# Swaps on a minibinder against a DUF1540 domain-containing protein: questions and answers

The target is a DUF1540 domain-containing protein from Negativicutes, and the binder is a 77-residue minibinder.

Target sequence: MDKIRCDVVSCAHNKDRACYANCVDIVGSSARDAQATNCGSFLNKAHYSQLTDNTLSSGSCDCLQCAVETCKYHDNHLCALGSIQVSGGAVDYYTYTQCSSFVCQD

Starting binder sequence: SNYDKIVTLKLGKHTAILAKEGKALRLIIQDEKGKILLTRLFEEIKPITEKQINNILSHLSPKERKEVIKVVKELKQ

Backbone model:
């Protein structure tokens, strides 16, 4: 099971609805809902097309860092969940991505 | 929302790409074969500190990190 599942098909790191970056960073440190979180590793493949096809690691990403201190699962810049879902579809800008696994800490 | 100004630095075996994405800064590091080693976003370029850059670029030499810091300072203008 992939640690980072992702439907953001416009991302250069996306393969088969999973993330193949070397490491993922989730941003939005003060988020109060999932839409205020974003994938900081999102790389718009249309805008960065001069980069090589070396946007994909040999295996799905198992490195996850998180700056979202308001999330219930946040622990010392890491995530306590075994896997997360990153959502957004075919978006053009990182602010339209989100961590759908976010739960606001009370 | 707007992709803007892209600066490419040849840093020995690495290539650093710094791009403004609205008020954010995208930092990309590639190895000598063009493989992306790091894709990091700073949500706002203005408050970026040298400490933050040095922390995320620990795989680069001190000289290479100084070159990246110089471009970040220029992009704040």
């Amino acid at each position: 099971m992939d640690k980072i599942r992702c439907d953001v098909v416009s991302c250069a790191h996306n393969k088969d609805r999973a993330c193949y970056a070397n490491c993922v960073d989730i941003v939005g440190s003060s988020a109060r809902d999932a839409q205020a979180t974003n994938c900081g590793s999102f790389l718009n493949k249309a805008h960065y097309s001069q980069l090589t096809d070396n946007t994909l690691s040999s295996g799905s990403c198992d490195c996850l860092q998180c700056a979202v201190e308001t999330c219930k699962y946040h622990d010392n810049h890491l995530c306590a969940l075994g896997s997360i879902q990153v959502s957004g579809g075919a978006v053009d800008y990182y602010t339209y991505t989100q961590c759908s696994s976010f739960v606001c800490q009370d | 929302s707007n992709y803007d100004k892209i600066v490419t630095l040849k840093l020995g075996k690495h290539t650093a790409i710094l791009a403004k994405e609205g008020k954010a800064l995208r930092l990309i590091i590639q190895d000598e074969k063009g493989k992306i080693l790091l894709t990091r976003l700073f949500e706002e370029i203005k408050p970026i500190t040298e400490k933050q850059i040095n922390n995320i670029l620990s795989h680069l030499s001190p000289k290479e990190r100084k070159e990246v810091i110089k471009v970040v300072k220029e992009l704040k203008q």

Both the structures and the outcomes below are computed, not measured: they come from a model's own judgment of each interface, and no binding has been tested.

1. Q: The starting design is the current lead. Glu21His/Arg26Lys changes two neighboring strands of the binder, strand 2 at Glu21 and strand 3 at Arg26. How does the pair fare?
A: It is expected to be a far weaker binder, so the lead stays. In the lead, Glu21 hydrogen-bonds to the target's Tyr48, and its backbone bonds to Tyr93, which it also packs against. Arg26 hydrogen-bonds to the backbone of the target's Gly40 and Phe42. With both swaps the model finds no arrangement it trusts, and the pair alone cannot say which swap is responsible.

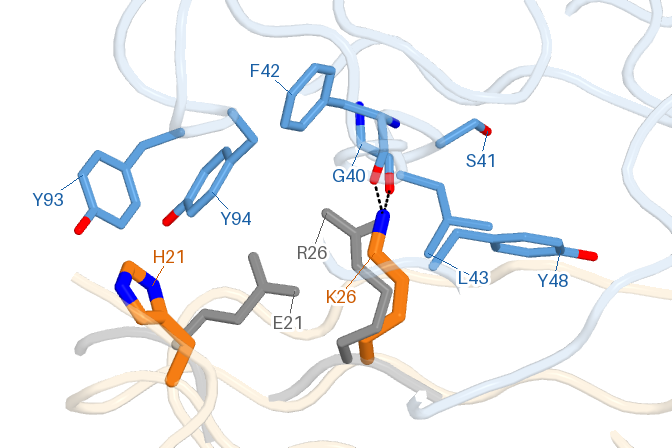
Close-up of Glu21His and Arg26Lys, with the old side chains gray, the new ones orange and target residues including Tyr48, Phe42 and Tyr93 blue. These views use one predicted model apiece and draw its polar contacts as dashes; the text counts only contacts that most of the models share.

2. Q: Ile17Arg/Leu41Tyr puts a charged side chain on strand 2 and an aromatic one on strand 4. Does the pair help?
A: No; a weaker binder is expected, and the lead is unchanged. Residue 17 has only slight contact with the target's Leu51 before and after. Tyr41 keeps Leu41's packing on Tyr94 and adds Phe42 and Tyr93, but elsewhere the binder's Tyr3 loses its hydrogen bond to the backbone of Asp92 and Ala19 loses its packing on Tyr48. The larger ring may gain contact locally at a cost elsewhere, though the two swaps are not separated.

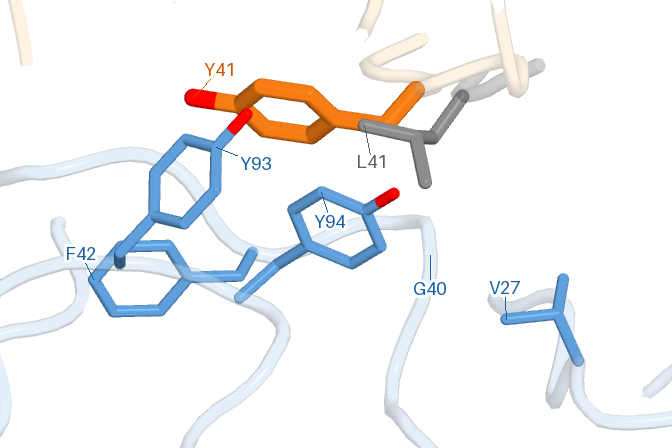
Close-up of Leu41Tyr, with target residues including Gly40, Phe42, Tyr93 and Tyr94.

3. Q: Arg26Lys now comes alone, on strand 3. What does one positive side chain in place of another do?
A: This step is expected to give a stronger binder, and it becomes the current lead. Lys26 keeps the hydrogen bond to the backbone of the target's Phe42, gives up the one to Gly40, and packs on Tyr48. The binder's Leu41 gains a backbone-to-backbone bond with Gly40. Lysine probably works because it keeps the positive charge on a slimmer side chain. The result also suggests that His21 was the trouble in the first step.

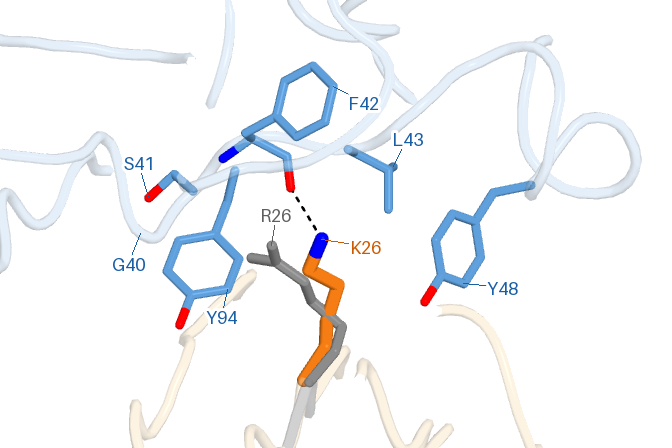
Close-up of Arg26Lys, with target residues including Gly40, Phe42 and Tyr48.

4. Q: Glu21Arg reverses the charge at position 21 on strand 2. What follows?
A: A far weaker binder is expected, so the lead with Lys26 stands. Glu21's contacts with the target's Tyr48 and Tyr93 have no dependable replacement, as the model cannot place the complex with confidence. The likely reason is the loss of the acidic group.

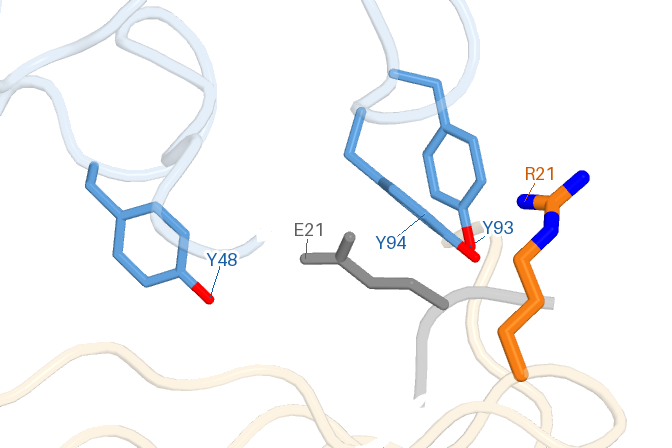
Close-up of Glu21Arg, with the target's Tyr48, Tyr93 and Tyr94.

5. Q: Gly34His/Glu43Leu alters two loop positions, adding a ring at one and removing a charge at the other. Is the binder improved?
A: It is expected to be weaker, and the lead does not change. Position 34 only grazes the target's Asn54 either way. Leu43 keeps the packing on Val27 and adds Tyr94, yet Glu21 loses both its backbone hydrogen bond to Tyr93 and its packing there. Those distant losses may matter more than the local gain, but the contacts do not show which swap causes them.

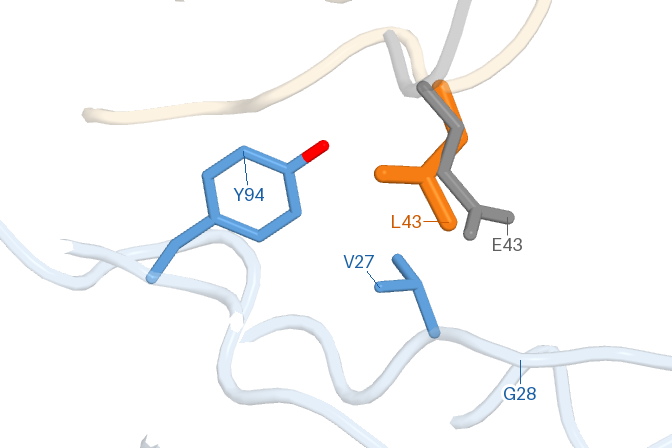
Close-up of Glu43Leu, with the target's Val27, Gly28 and Tyr94.

6. Q: Tyr3Met replaces an aromatic residue in the loop near the binder's start with a flexible, greasy one. Is that enough to fill the site?
A: Apparently not: the binder is expected to be far weaker, and the lead holds. Tyr3 hydrogen-bonds to the target's Asn44 and to the backbone of Asp92, and packs on His47 and Tyr93. Met3 packs on His47 and Tyr48 but makes neither hydrogen bond, probably because it lacks tyrosine's hydroxyl.

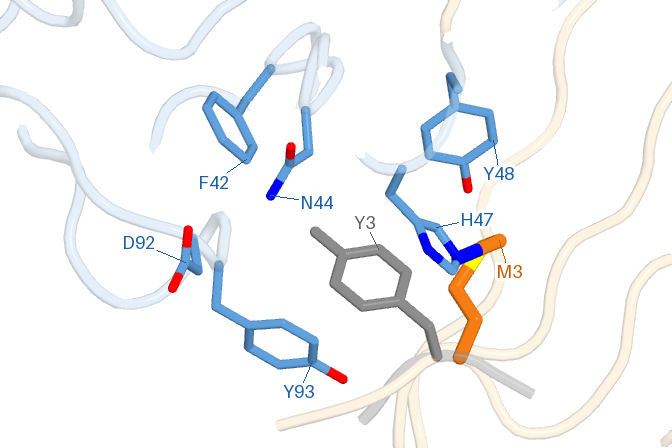
Close-up of Tyr3Met, with target residues including Asn44, His47, Asp92 and Tyr93.

7. Q: Leu37Ile/Arg40Leu changes two strand 4 positions, one a subtle reshaping and the other the loss of a positive charge. What is the result?
A: A weaker binder is expected, and the lead remains. Position 37 keeps its backbone hydrogen bond to the target's Asn22. Arg40 forms a salt bridge with Asp25 and a hydrogen bond to Gln65, while Leu40 has only marginal contact with Asp25 and Gly40. Uncharged leucine cannot pair with an acid, a plausible cause, though the swaps were not tried apart.

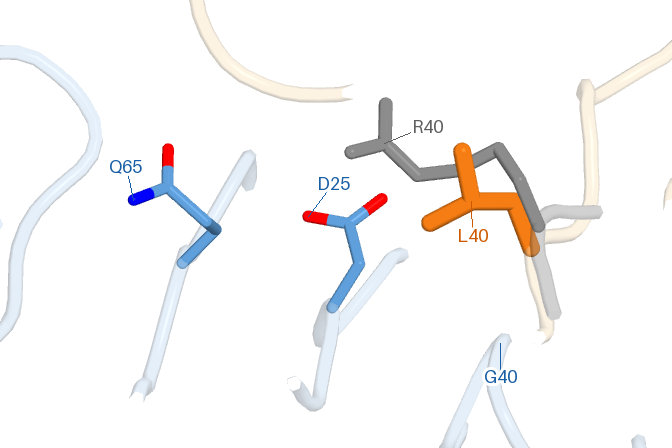
Close-up of Arg40Leu, with the target's Asp25, Gly40 and Gln65.

8. Q: Tyr3Phe/Leu41Arg removes a hydroxyl from the loop at position 3 and puts a charge on strand 4. Does the binder tolerate it?
A: The pair is expected to bind far more weakly, leaving the lead in place. No reliable arrangement emerges, so neither Tyr3's contacts nor Leu41's packing on the target's Gly40 and Tyr94 can be counted on. Phenylalanine keeps the ring but lacks the hydroxyl, which may contribute; Arg41 is an equally open suspect.

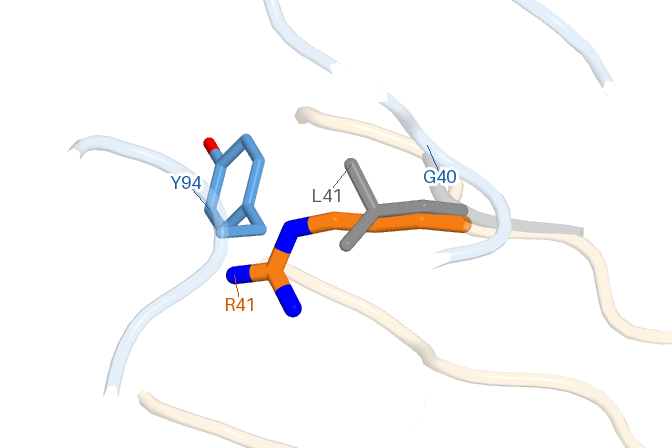
Close-up of Leu41Arg, with the target's Gly40 and Tyr94.

9. Q: Glu21Ala trims the strand 2 side chain to a single methyl group. Can the rest of the interface compensate?
A: It seems not, as a far weaker binder is expected and the lead is kept. The model offers no credible placement in which the contacts with the target's Tyr48 and Tyr93 survive. Alanine has no polar group to bond with Tyr48, which probably matters.

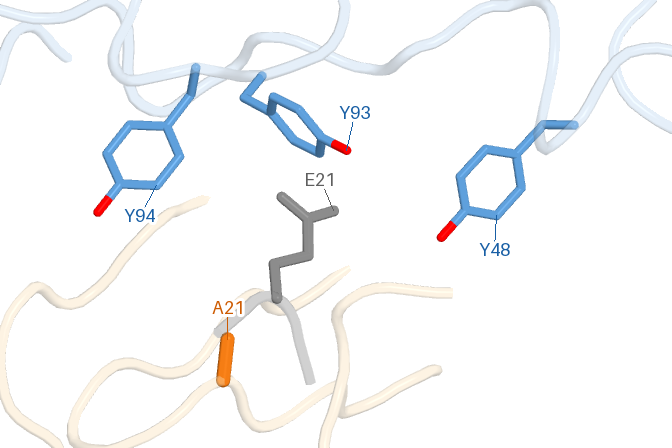
Close-up of Glu21Ala, with the target's Tyr48, Tyr93 and Tyr94.

10. Q: Ala16Val/Pro62Glu enlarges a strand 2 side chain and puts an acid in helix 2. What happens?
A: The pair is expected to be a stronger binder and becomes the current lead, on top of Lys26. Neither position has lasting contact with the target before or after, so the contacts do not explain the gain, and it cannot be assigned to either swap.

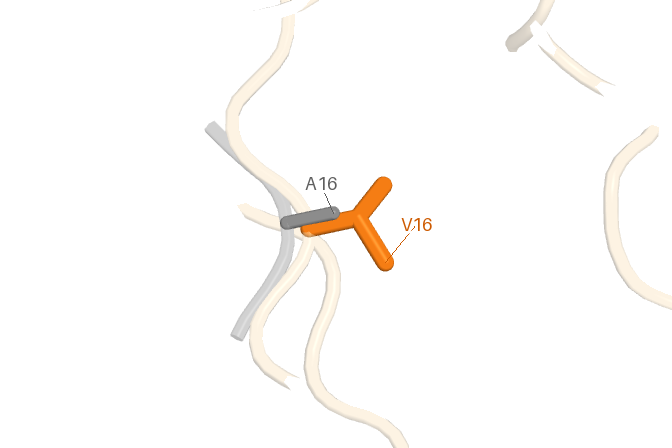
Close-up of Ala16Val, with no target residue close enough to be drawn.

11. Q: Thr39Ala shortens a side chain on strand 4. How much does that matter?
A: A great deal, it appears: the binder is expected to be far weaker, and the lead stays. Residue 39 keeps its backbone hydrogen bond to the target's Ser41, but its packing moves from Ser41 to Leu43. Elsewhere, Tyr3 loses its bond to Asn44, Ile17 its packing on Leu51 and Lys26 its packing on Tyr48. Alanine's smaller size is the likely problem.

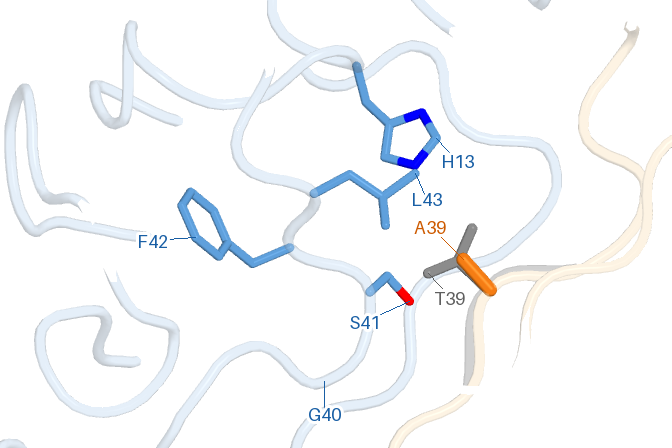
Close-up of Thr39Ala, with target residues including Ser41, Phe42 and Leu43.

12. Q: Tyr3Ser keeps a hydroxyl at position 3 but removes the ring. Is the hydroxyl sufficient?
A: The prediction says no, with a far weaker binder expected and no change of lead. Tyr3 bonds to the target's Asn44 and the backbone of Asp92 and packs on Asn44, His47 and Tyr93; Ser3 holds no lasting contact. Serine is probably too small to reach what tyrosine reaches.

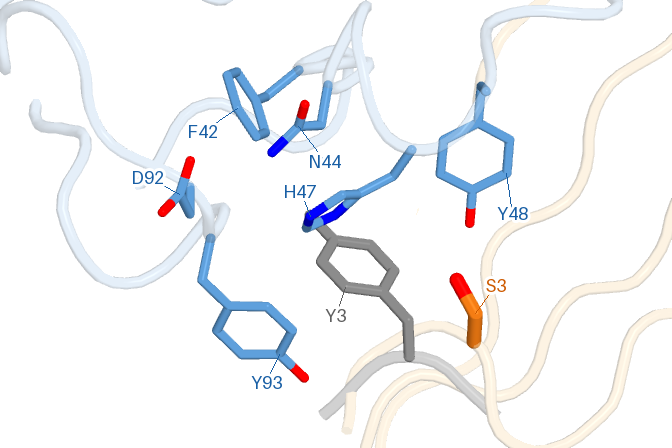
Close-up of Tyr3Ser, with target residues including Asn44, His47, Asp92 and Tyr93.

13. Q: Tyr3Trp/Ala24Ser offers a larger ring in the loop and a small polar side chain on strand 3. Does that suit the target?
A: It is expected to be a far weaker binder, so the lead carries on. The model reaches no convincing arrangement, leaving in doubt both Tyr3's contacts and Ala24's packing on the target's Tyr94. Tryptophan is bulkier and has no hydroxyl, a possible reason, but Ser24 may share the blame.

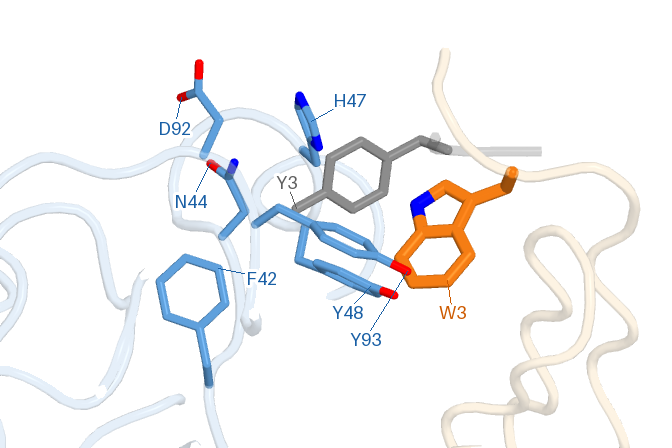
Close-up of Tyr3Trp, with target residues including Asn44, His47, Asp92 and Tyr93.

14. Q: Glu21Phe sets an aromatic ring near the target's tyrosines. Could stacking replace the acid?
A: Not by this prediction, which expects a far weaker binder and retains the lead. No trustworthy arrangement appears. Phenylalanine cannot supply glutamate's charge or its hydrogen bond to Tyr48, the likeliest explanation.

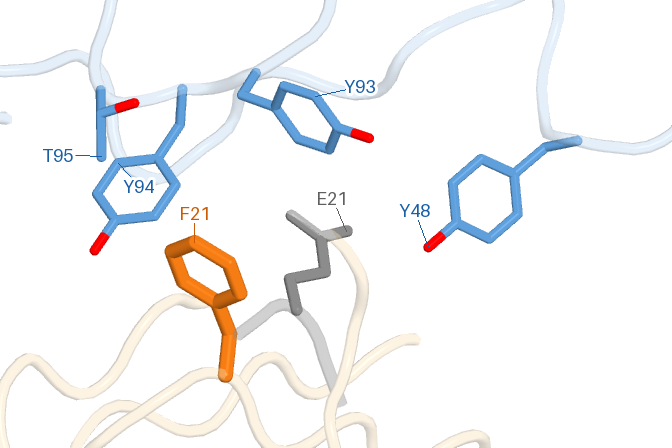
Close-up of Glu21Phe, with the target's Tyr48, Tyr93, Tyr94 and Thr95.

15. Q: Ala24Val adds a little bulk on strand 3. Is there room?
A: Probably not enough: a far weaker binder is expected, and the lead survives. Val24 still packs on the target's Tyr94, but Tyr3 loses its hydrogen bonds to Asn44 and the backbone of Asp92, and Glu21 loses its backbone bond to Tyr93. The extra size may disturb how the binder sits.

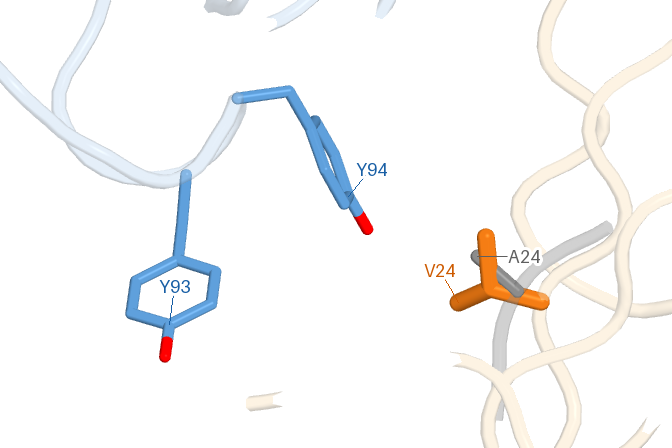
Close-up of Ala24Val, with the target's Tyr93 and Tyr94.

16. Q: Ala24Gly/Leu41Arg removes a side chain from strand 3 and adds a long charged one on strand 4. What is the balance?
A: Strongly unfavorable: a far weaker binder is expected, and the lead is untouched. Arg41 gains hydrogen bonds to the backbone of the target's Gly40 and Phe42 and still packs on Tyr94. Gly24, with no side chain, loses its contact with Tyr94, and Tyr3 loses its bonds to Asn44 and Asp92. New bonds at 41 do not make up for the losses, whichever swap causes them.

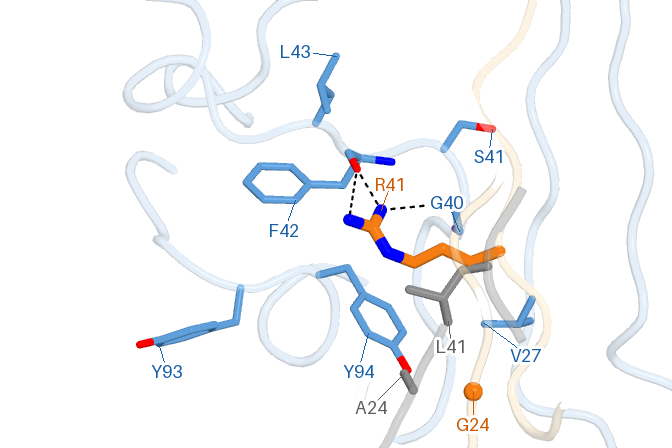
Close-up of Ala24Gly and Leu41Arg, with target residues including Gly40, Phe42, Tyr93 and Tyr94.

17. Q: Tyr3Glu/Leu41Val puts an acid in the loop and slightly trims strand 4. Where does this lead?
A: To a binder expected to be far weaker, so the lead persists. Val41 keeps Leu41's contacts with the target's Gly40 and Tyr94, whereas Glu3 holds none of Tyr3's. Packing on Tyr93 by Asn2 and Glu21 also goes. Loss of the aromatic ring is a reasonable suspect, though the pair is not separated.

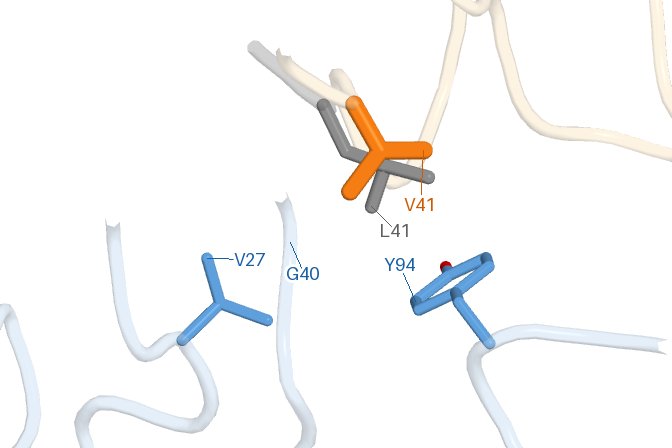
Close-up of Leu41Val, with the target's Val27, Gly40 and Tyr94.

18. Q: Glu21Tyr/Glu43Thr exchanges two acids, on strand 2 and in a loop, for uncharged side chains with hydroxyls. Do these serve as well?
A: They are expected to serve far worse, and the lead is unchanged. The model commits to no firm arrangement, so Glu21's contacts and Glu43's packing on the target's Val27 are both uncertain. Tyrosine can hydrogen-bond but carries no negative charge here, which may be the shortcoming.

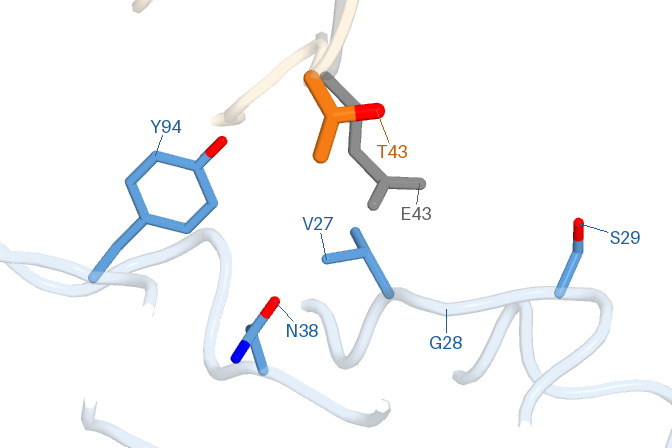
Close-up of Glu43Thr, with target residues including Val27, Gly28 and Tyr94.

19. Q: Thr39Val/Ile48Val trades a hydroxyl for a methyl on strand 4 and trims a loop side chain. What does the pair do?
A: It is expected to be a stronger binder and takes over as the current lead. Val39 keeps both the backbone hydrogen bond to the target's Ser41 and the packing on it, while position 48 has no lasting contact either way. Valine is close to threonine in size, so bulk may count for more than the hydroxyl at 39, but Ile48Val could also contribute.

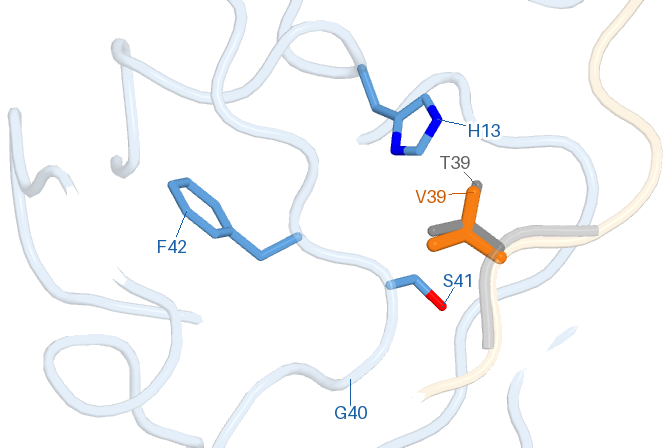
Close-up of Thr39Val, with the target's His13, Gly40, Ser41 and Phe42.

The best design overall is this last lead, which carries Ala16Val, Arg26Lys, Thr39Val, Ile48Val and Pro62Glu and is expected to be a far stronger binder than the start.

Final binder sequence: SNYDKIVTLKLGKHTVILAKEGKALKLIIQDEKGKILLVRLFEEIKPVTEKQINNILSHLSEKERKEVIKVVKELKQ

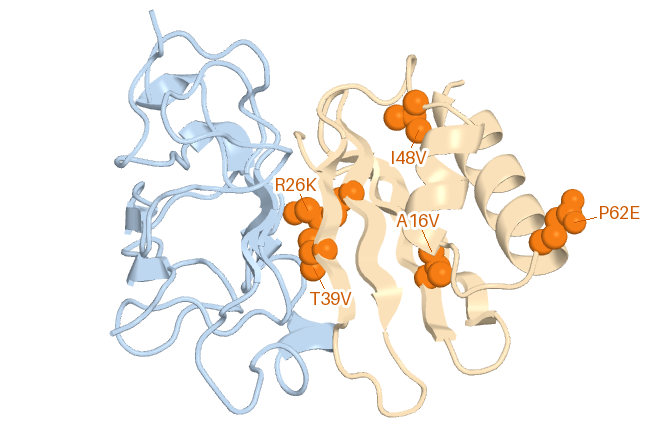
The whole final complex, with the target pale blue, the binder pale orange and the side chains that differ from the start shown as orange spheres.

What does this target want from a binder? The predictions favor a tyrosine at position 3, where ring and hydroxyl together reach Asn44, His47 and the backbone of Asp92; all five replacements fare far worse, two of them tested alone. They favor glutamate at 21, beside Tyr48 and Tyr93: basic, aromatic and small substitutes all fail badly, and none is acidic. Position 24, against Tyr94, favors alanine. Valine alone is far worse there, while glycine and serine fail only in pairs, so their verdict is less certain.

At 26, lysine is preferred to arginine, bonding to the backbone of Phe42 and packing on Tyr48. At 39, beside Ser41, a side chain of threonine's or valine's size looks better than alanine. Arginine at 40 suits the acidic Asp25, and leucine at 41 suits Gly40 and Tyr94, but their replacements were tried only in pairs, as were those of Glu43 near Val27. The safest course is to leave Tyr3 and Glu21 alone, avoid bulk at 24, and remember that swaps away from the interface can also shift the prediction for reasons the contacts do not reveal.